The target is the putative Se/S carrier protein-like domain-containing protein from Campylobacterota.

Target sequence: MRGYFLLFTTSSALYAHELLGEIEAYKVSLVPTPREFSSDCGMAVYIEGEEIETAMHCLDEHRIEYEFKSVS

Starting binder sequence: SMLKAQLDELIKQHHVRVDFLEGKDSEEAKFEKPIAEDFIKKMERAIADPNISAEPMKQLISNARMFKENVLENAGKLSGDQEAVARLKREAGN

A model of the two together, with the target as the first chain:
Amino acid sequence: MRGYFLLFTTSSALYAHELLGEIEAYKVSLVPTPREFSSDCGMAVYIEGEEIETAMHCLDEHRIEYEFKSVS
Amino acid sequence: SMLKAQLDELIKQHHVRVDFLEGKDSEEAKFEKPIAEDFIKKMERAIADPNISAEPMKQLISNARMFKENVLENAGKLSGDQEAVARLKREAGN
């Protein structure tokens, strides 16, 4: 599964990238928000992996607000 | 090692900001301080781990440096969001 976490602040985007990058099951990149998505922040965290719910739980535990957009 | 020396320098830099944020009640301070403290803890653990490989250290250095430059240092620049976006676009365009 692939998708984007859309973050609302610079602090959130940078921290989400750090936290999710620690989970070996995922490939994670900090990228400009794809043009097809509406966003309040110009940064997103691209993620590839299984069970994206684990990534959502991680961000929720750290009180990071996000919107997830699946690709595929 | 050279990577551990870079981590140690970043720890000192993050500590400067954490000390500045101590006692501040703004929403930014409440959110930024715990994140900076978490970066410090991760960098300290990396320095203390004799078996850590180079790639985790390089990743942590990159992330901690980006956080410092775009969030912890507010030296008269555009808002942190705008600066981080501009930097990311330059890196993605290269």
């Amino acid at each position: 599964m692939r998708g984007y976490f859309l973050l609302f602040t610079t602090s959130s985007a940078l921290y989400a990238h750090e936290l999710l990058g620690e989970i070996e099951a995922y490939k994670v990149s900090l990228v400009p928000t794809p043009r097809e998505f509406s966003s309040d922040c110009g940064m997103a965290v691209y993620i590839e992996g299984e069970e994206i719910e684990t990534a959502m739980h991680c961000l929720d535990e750290h009180r990071i607000e996000y919107e997830f957009k699946s690709v595929s | 090692s050279m990577l551990k020396a870079q981590l140690d320098e970043l720890i000192k830099q993050h500590h400067v900001r954490v000390d500045f944020l101590e006692g501040k009640d703004s929403e930014e301070a409440k959110f930024e301080k715990p994140i900076a403290e978490d970066f410090i803890k991760k960098m300290e653990r990396a320095i203390a781990d004799p078996n850590i490989s180079a790639e985790p250290m390089k990743q942590l250095i990159s992330n901690a440096r980006m956080f410092k430059e775009n969030v912890l240092e507010n030296a008269g620049k555009l808002s942190g969001d705008q600066e981080a976006v501009a930097r990311l676009k330059r890196e993605a365009g290269n």

All structures and outcomes below are computed predictions, plausible but not verified by measurement.

## Round 1: K42H + V85S

K42H + V85S is predicted to impair binding relative to the starting design. The binder trades a long, positive side chain on helix 2 for histidine, and a valine on helix 4 for a small polar serine. Neither design can be placed reliably on the target, so no contact explains the difference.

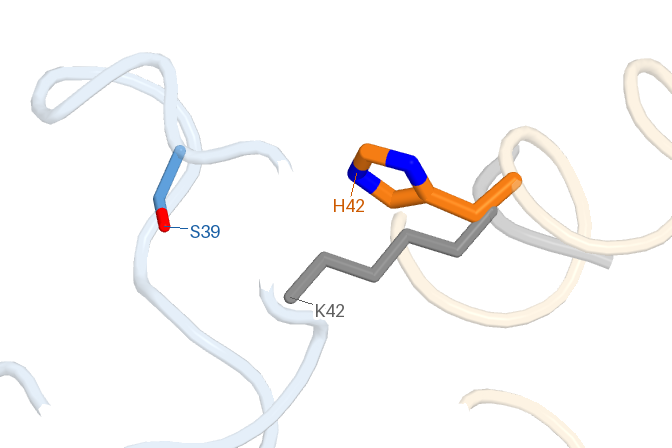
K42H near target Ser39, with the old side chain in gray, the new one in orange and the target residue in blue. Dashes in these pictures mark polar contacts in a single prediction; a bond that most other predictions lack is treated as absent in the text.

## Round 2: F67H + A84T

F67H + A84T, also made in the starting design, is computed to be unfavorable. The binder's ring at position 67 on helix 3 becomes smaller and more polar, while helix 4 gains a branched threonine. The binding mode is uncertain both before and after.

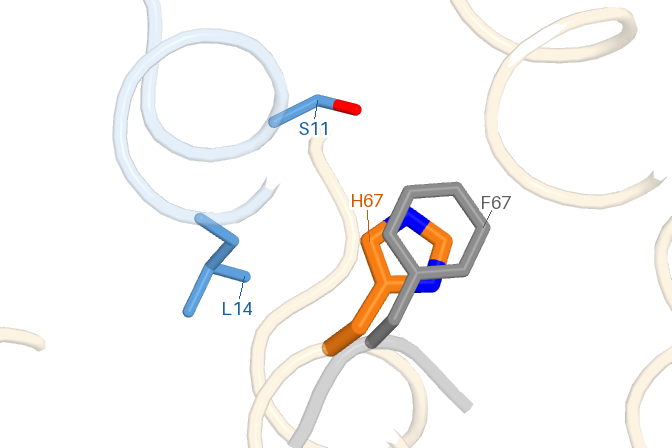
F67H with target Ser11 and Leu14.

## Round 3: Q59S + N63M

The helix 3 pair Q59S + N63M is predicted to impair binding. Two binder amides give way to a short hydroxyl and a flexible hydrophobic chain. Without a dependable model of either complex, the loss cannot be traced to an interaction.

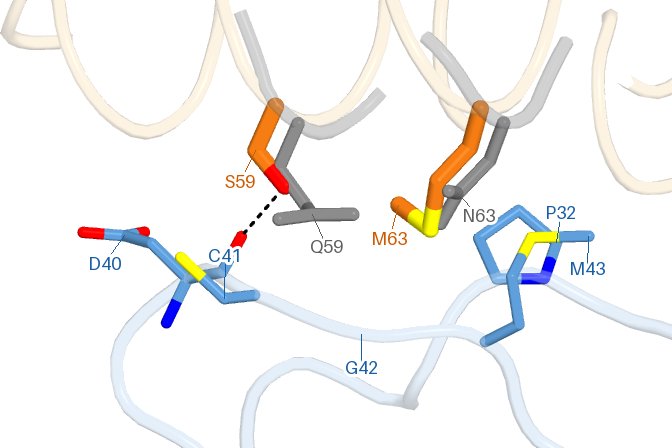
Q59S and N63M with target Pro32 and the stretch from Asp40 to Met43.

## Round 4: D38L + K42E

On helix 2, D38L + K42E is computed to be unfavorable. It removes a negative charge from the binder and reverses a positive one a turn away. Where these side chains meet the target is unresolved, and the starting design remains the current lead.

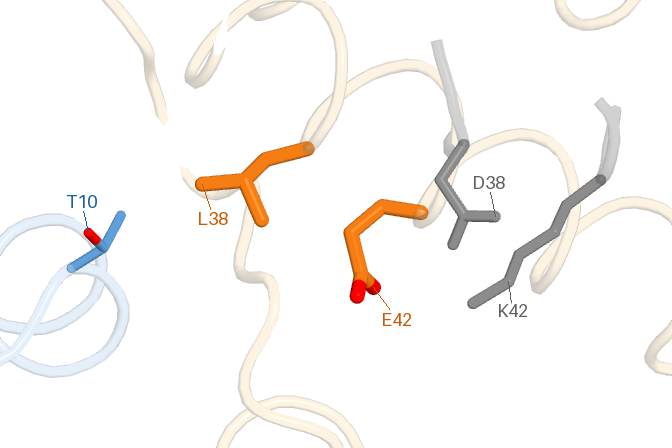
D38L and K42E with target Thr10.

## Round 5: F31L + A84Y

The prediction for F31L + A84Y is impaired binding. Binder helix 2 loses an aromatic ring and helix 4 gains one, but the placement on the target is too uncertain to say which matters.

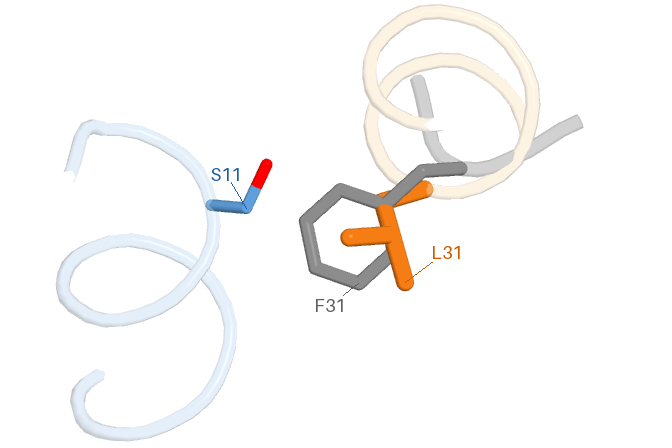
F31L with target Ser11.

## Round 6: I35Q + D38A

I35Q + D38A is computed to be unfavorable. On neighboring turns of binder helix 2, a hydrophobic residue becomes polar and an acid is trimmed to a methyl group. Again there are no trustworthy contacts to compare.

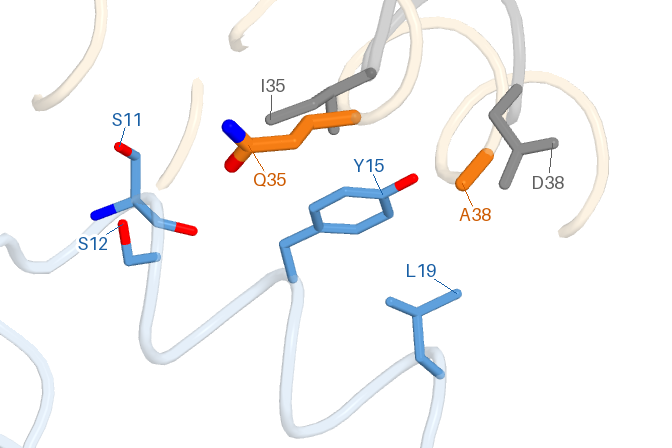
I35Q and D38A with target Ser11, Ser12, Tyr15 and Leu19.

## Round 7: N63R + D81E

Together, N63R + D81E are predicted to impair binding. The first puts a long, positive side chain on binder helix 3, and the second lengthens an acidic loop residue. The complex stays poorly defined, leaving the cause open.

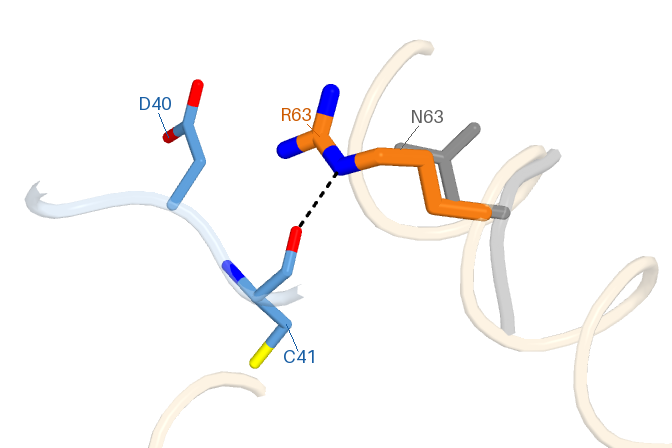
N63R with target Asp40 and Cys41.

## Round 8: F67G + D81L

F67G + D81L is computed to be unfavorable against the starting design, which is still the current lead. Glycine could loosen binder helix 3, and leucine replaces a loop charge with a hydrophobic group. Either might be costly, but no reliable binding mode is available to check against.

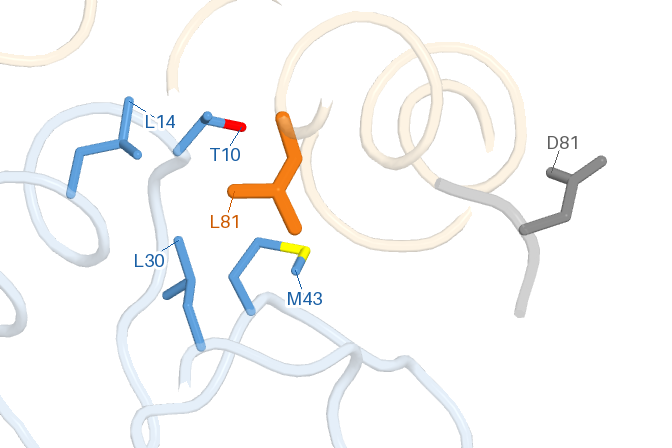
D81L with target Thr10, Leu14, Leu30 and Met43.

## Round 9: R17I + I35V

R17I + I35V is predicted to improve binding greatly. The binder now takes a well-defined position, with its Val35 on helix 2 resting against target Tyr15. Binder Ile17, on helix 1, has no consistent contact with the target.

Valine is one carbon smaller than isoleucine and may fit better beside the tyrosine ring, while Ile17 could act through the binder's own fold. The round does not separate these possibilities. Both mutations are carried forward in the current lead.

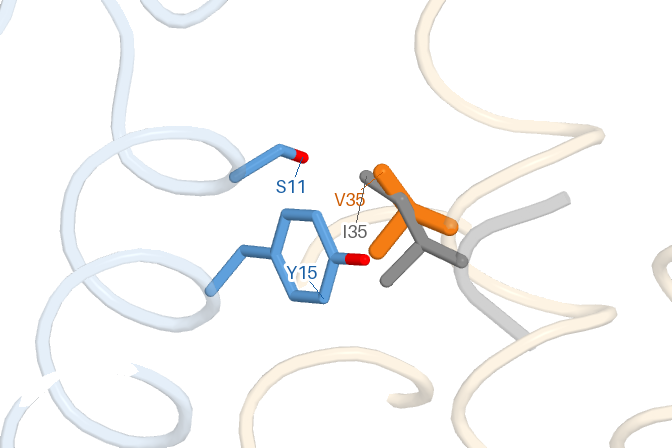
I35V with target Ser11 and Tyr15.

## Round 10: F31S + L60H

F31S + L60H is computed to be strongly unfavorable. In the current lead, binder Phe31 on helix 2 lies against target Ser11, Ser12 and Ile64, while binder Leu60 on helix 3 only grazes target Glu18. The variant no longer has a reliable position on the target. Serine probably cannot cover the surface that the ring does, although a polar histidine at position 60 could also disturb the binder's helices.

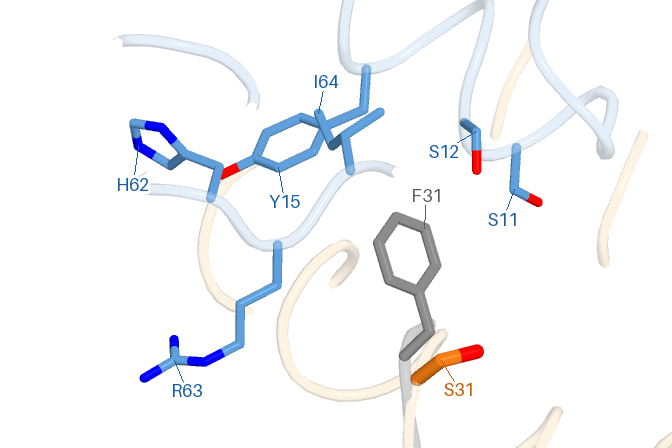
F31S with target Ser11, Ser12, Tyr15, His62, Arg63 and Ile64.

## Round 11: V35A + L60P

V35A + L60P is predicted to impair binding severely. Both binder positions keep their partners: Ala35 still meets target Tyr15, and Pro60 still brushes target Glu18.

The differences appear elsewhere. Binder Glu32 and Asn70 lose their hydrogen bonds to target Ser11, and binder Lys42 stops packing against target Glu18. New contacts from binder Phe31 to target Tyr15 and from binder Asn70 to target Leu14 apparently do not compensate. A proline distorting helix 3 could cause such a shift, though the smaller Ala35 may contribute.

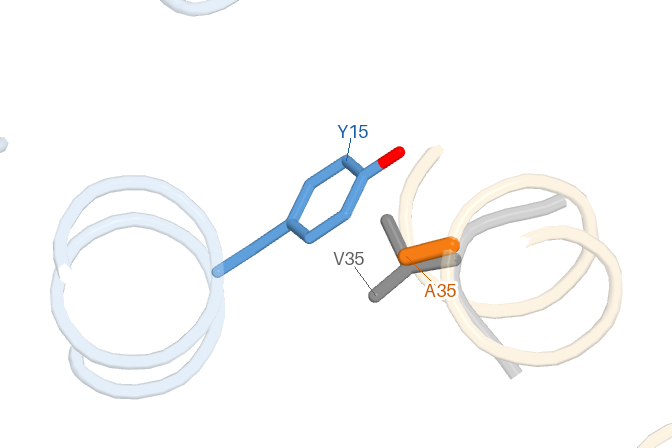
V35A with target Tyr15.

## Round 12: D38F + P56K

D38F + P56K is computed to be strongly favorable. Binder Asp38 on helix 2 touches and hydrogen bonds to target Tyr15. Phe38 gives up that bond but spreads across target Tyr15, Glu18 and Leu19. Nearby, binder Phe39 gains contact with target Leu14, and binder Lys42 gains a salt bridge to target Glu18 and a hydrogen bond to its backbone.

The ring plausibly suits this partly hydrophobic patch, and removing an acid near Glu18 may ease charge repulsion. Binder Lys56 just reaches target Gly21, whereas Pro56 has no lasting contact, and replacing the proline might also help helix 3. Neither mutation can take sole credit, and both join the current lead.

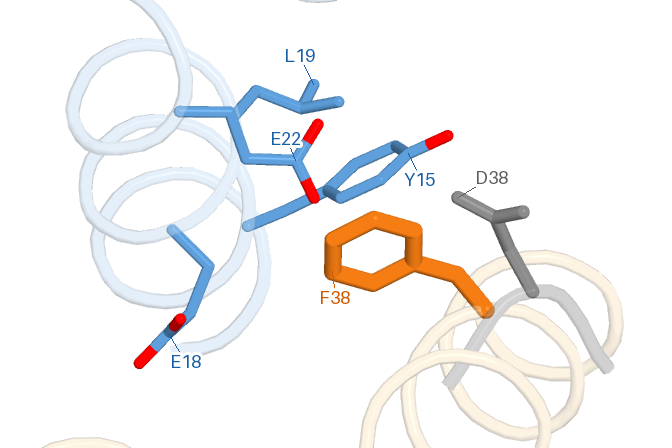
D38F with target Tyr15, Glu18, Leu19 and Glu22.

## Round 13: M66I + F67H

M66I + F67H is predicted to leave binding essentially unchanged. On binder helix 3, Ile66 takes over methionine's contact with target Leu14, and His67 sits against target Ser11 as phenylalanine does. Binder Phe31 loses its contact with Ser11. The replacements seem to be adequate substitutes in this setting, but they are not carried forward.

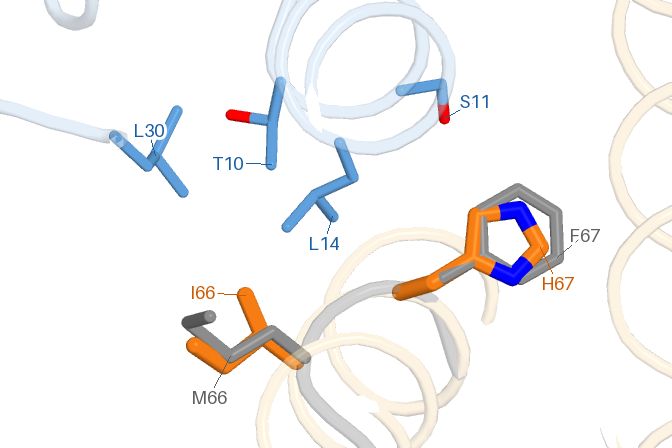
M66I and F67H with target Thr10, Ser11, Leu14 and Leu30.

## Round 14: N63W + N70S

N63W + N70S, both on helix 3, is computed to be unfavorable. Binder Asn63 fits against target Leu14 and Glu18 and hydrogen bonds to His17 and Glu18. Trp63 lies against Leu14 and His17 but makes neither bond. Binder Ser70 keeps Asn70's contact with target Thr10 but not its hydrogen bond to Ser11.

Binder Gln59 also leaves target His17, while binder Phe31, Phe38 and Met66 pick up target Tyr15, Glu22 and Thr10, respectively. Extra packing appears to be a poor exchange for the lost hydrogen bonds.

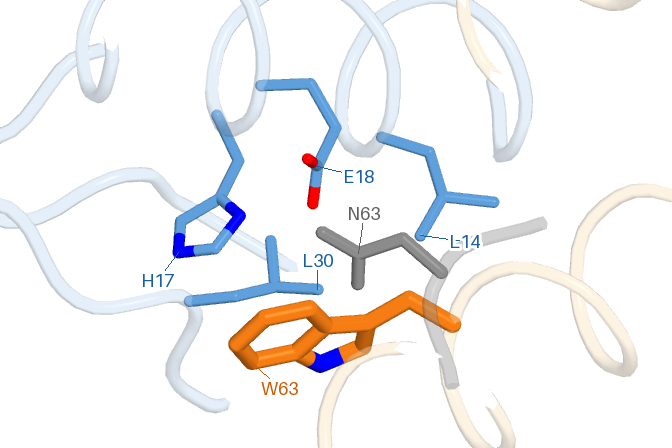
N63W with target Leu14, His17, Glu18 and Leu30.

## Round 15: F31R + R45V

The helix 2 mutations F31R + R45V are predicted to impair binding. In the current lead, binder Phe31 covers target Ser11 and Ser12, and binder Arg45 forms a salt bridge with target Glu22. Neither replacement holds a contact with the target, and binder Lys42 loses its packing against target Glu18. The cost could come from the missing ring, the missing charge pair or both.

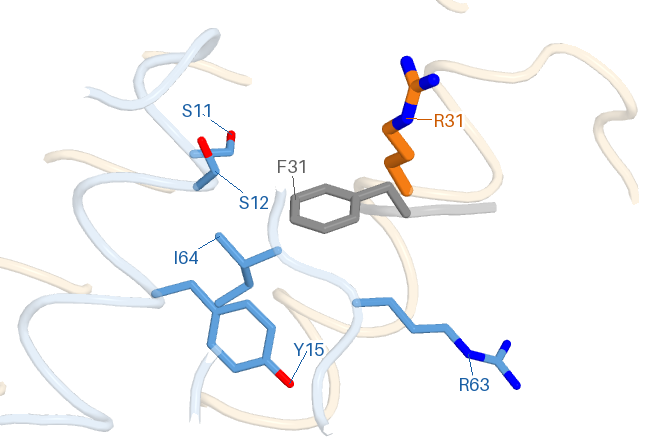
F31R with target Ser11, Ser12, Tyr15, Arg63 and Ile64.

## Round 16: F38V + N63I

F38V + N63I is computed to be highly unfavorable. Binder Val38 reaches target Tyr15 but not Glu18 or Leu19. Binder Ile63 only skims target Leu14, His17 and Glu18, and its side chain cannot hydrogen bond.

Binder Lys42 also loses its bond to the Glu18 backbone, and binder Gln59 parts from His17. Binder Phe67 shifts from target Ser11 to Leu14, and binder Phe31 gains Tyr15. Weakening the central contacts of helices 2 and 3 at once may explain the size of the loss.

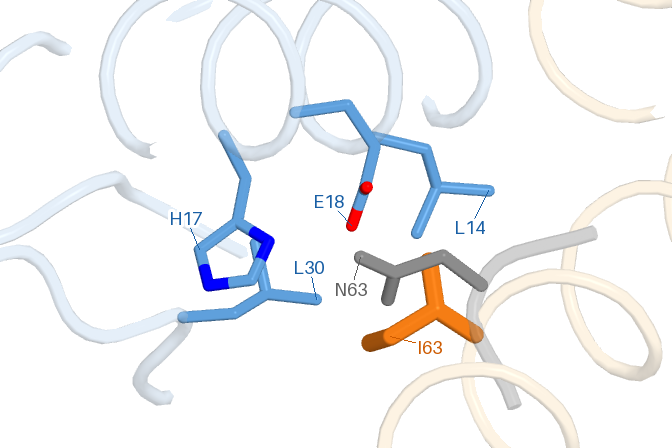
N63I with target Leu14, His17, Glu18 and Leu30.

## Round 17: E32H + F38W

For E32H + F38W, the prediction is sharply impaired binding. Binder His32 on helix 2 keeps Glu32's hydrogen bond to target Ser11 and adds packing there. Binder Trp38 retains all of Phe38's partners and extends to target Glu22.

However, binder Phe39 loses target Leu14, and binder Lys42 no longer packs against Glu22. The larger ring may crowd its neighbors, but the contacts do not fully explain so large a drop, and the lost charge at position 32 may matter too.

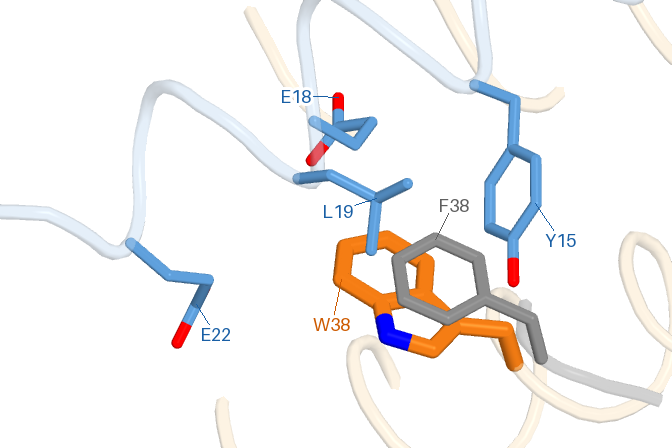
F38W with target Tyr15, Glu18, Leu19 and Glu22.

## Round 18: F31H + Q59T

F31H + Q59T is computed to be very unfavorable. Binder His31 does not maintain Phe31's contacts with target Ser11 and Ser12. On binder helix 3, Gln59 rests against target His17, whereas the shorter Thr59 makes only glancing contact with His17 and Glu18. Binder Leu60 gains packing against Glu18, but the salt bridge from binder Arg45 to target Glu22 disappears. Both new side chains may be too small to fill their predecessors' places.

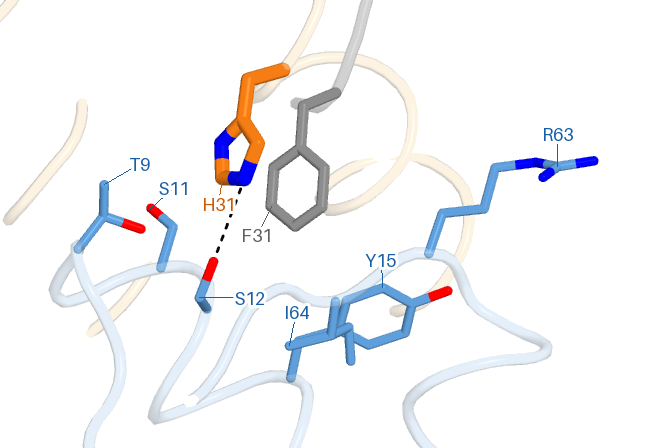
F31H with target Thr9, Ser11, Ser12, Tyr15, Arg63 and Ile64.

## The final design

The best design in the series comes from round 12 and carries R17I + I35V + D38F + P56K. It is predicted to bind far better than the starting design, with a confidently modelled interface.

Final binder sequence: SMLKAQLDELIKQHHVIVDFLEGKDSEEAKFEKPVAEFFIKKMERAIADPNISAEKMKQLISNARMFKENVLENAGKLSGDQEAVARLKREAGN

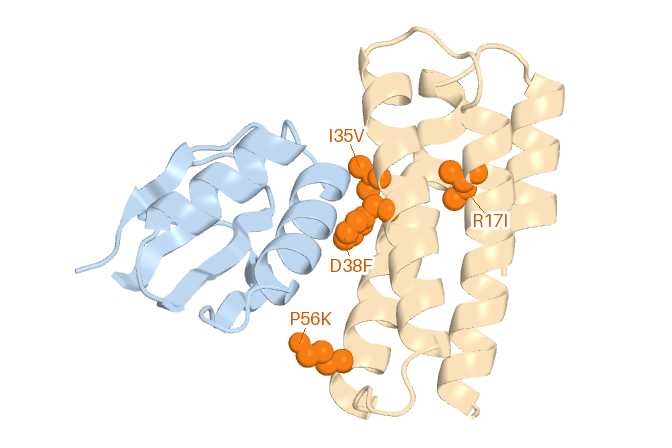
The final complex, with the target in pale blue, the binder in pale orange and the side chains changed by R17I + I35V + D38F + P56K as orange spheres.

## What the target wants

The predictions favor a binder that lays helices 2 and 3 along the target's helical stretch from Thr10 to Glu22.

On binder helix 2, they favor well-sized hydrophobic side chains: Phe31 over target Ser11 and Ser12, Val35 against Tyr15, Phe38 across Tyr15, Glu18 and Leu19, and Phe39 against Leu14 and Glu18. Positive charges follow, with binder Lys42 pairing with target Glu18 and Glu22, and binder Arg45 with Glu22. At the other end, binder Glu32 hydrogen bonds to target Ser11.

On binder helix 3, they favor amides: Asn63 hydrogen bonding to target His17 and Glu18, Asn70 bonding to Ser11, and Gln59 resting against His17. Binder positions 66 and 67 supply packing against target Leu14 and Ser11 and look more tolerant, accepting isoleucine and histidine together once the interface is established.

Because the mutations come in pairs, the warnings for single positions are inferences. The predictions argue against replacing binder Phe31 or Asn63, exchanging Phe38 for valine or tryptophan, removing the positive charges at positions 42 and 45, or putting proline within helix 3. They favor keeping hydrogen bonds and salt bridges intact over simply adding contact surface.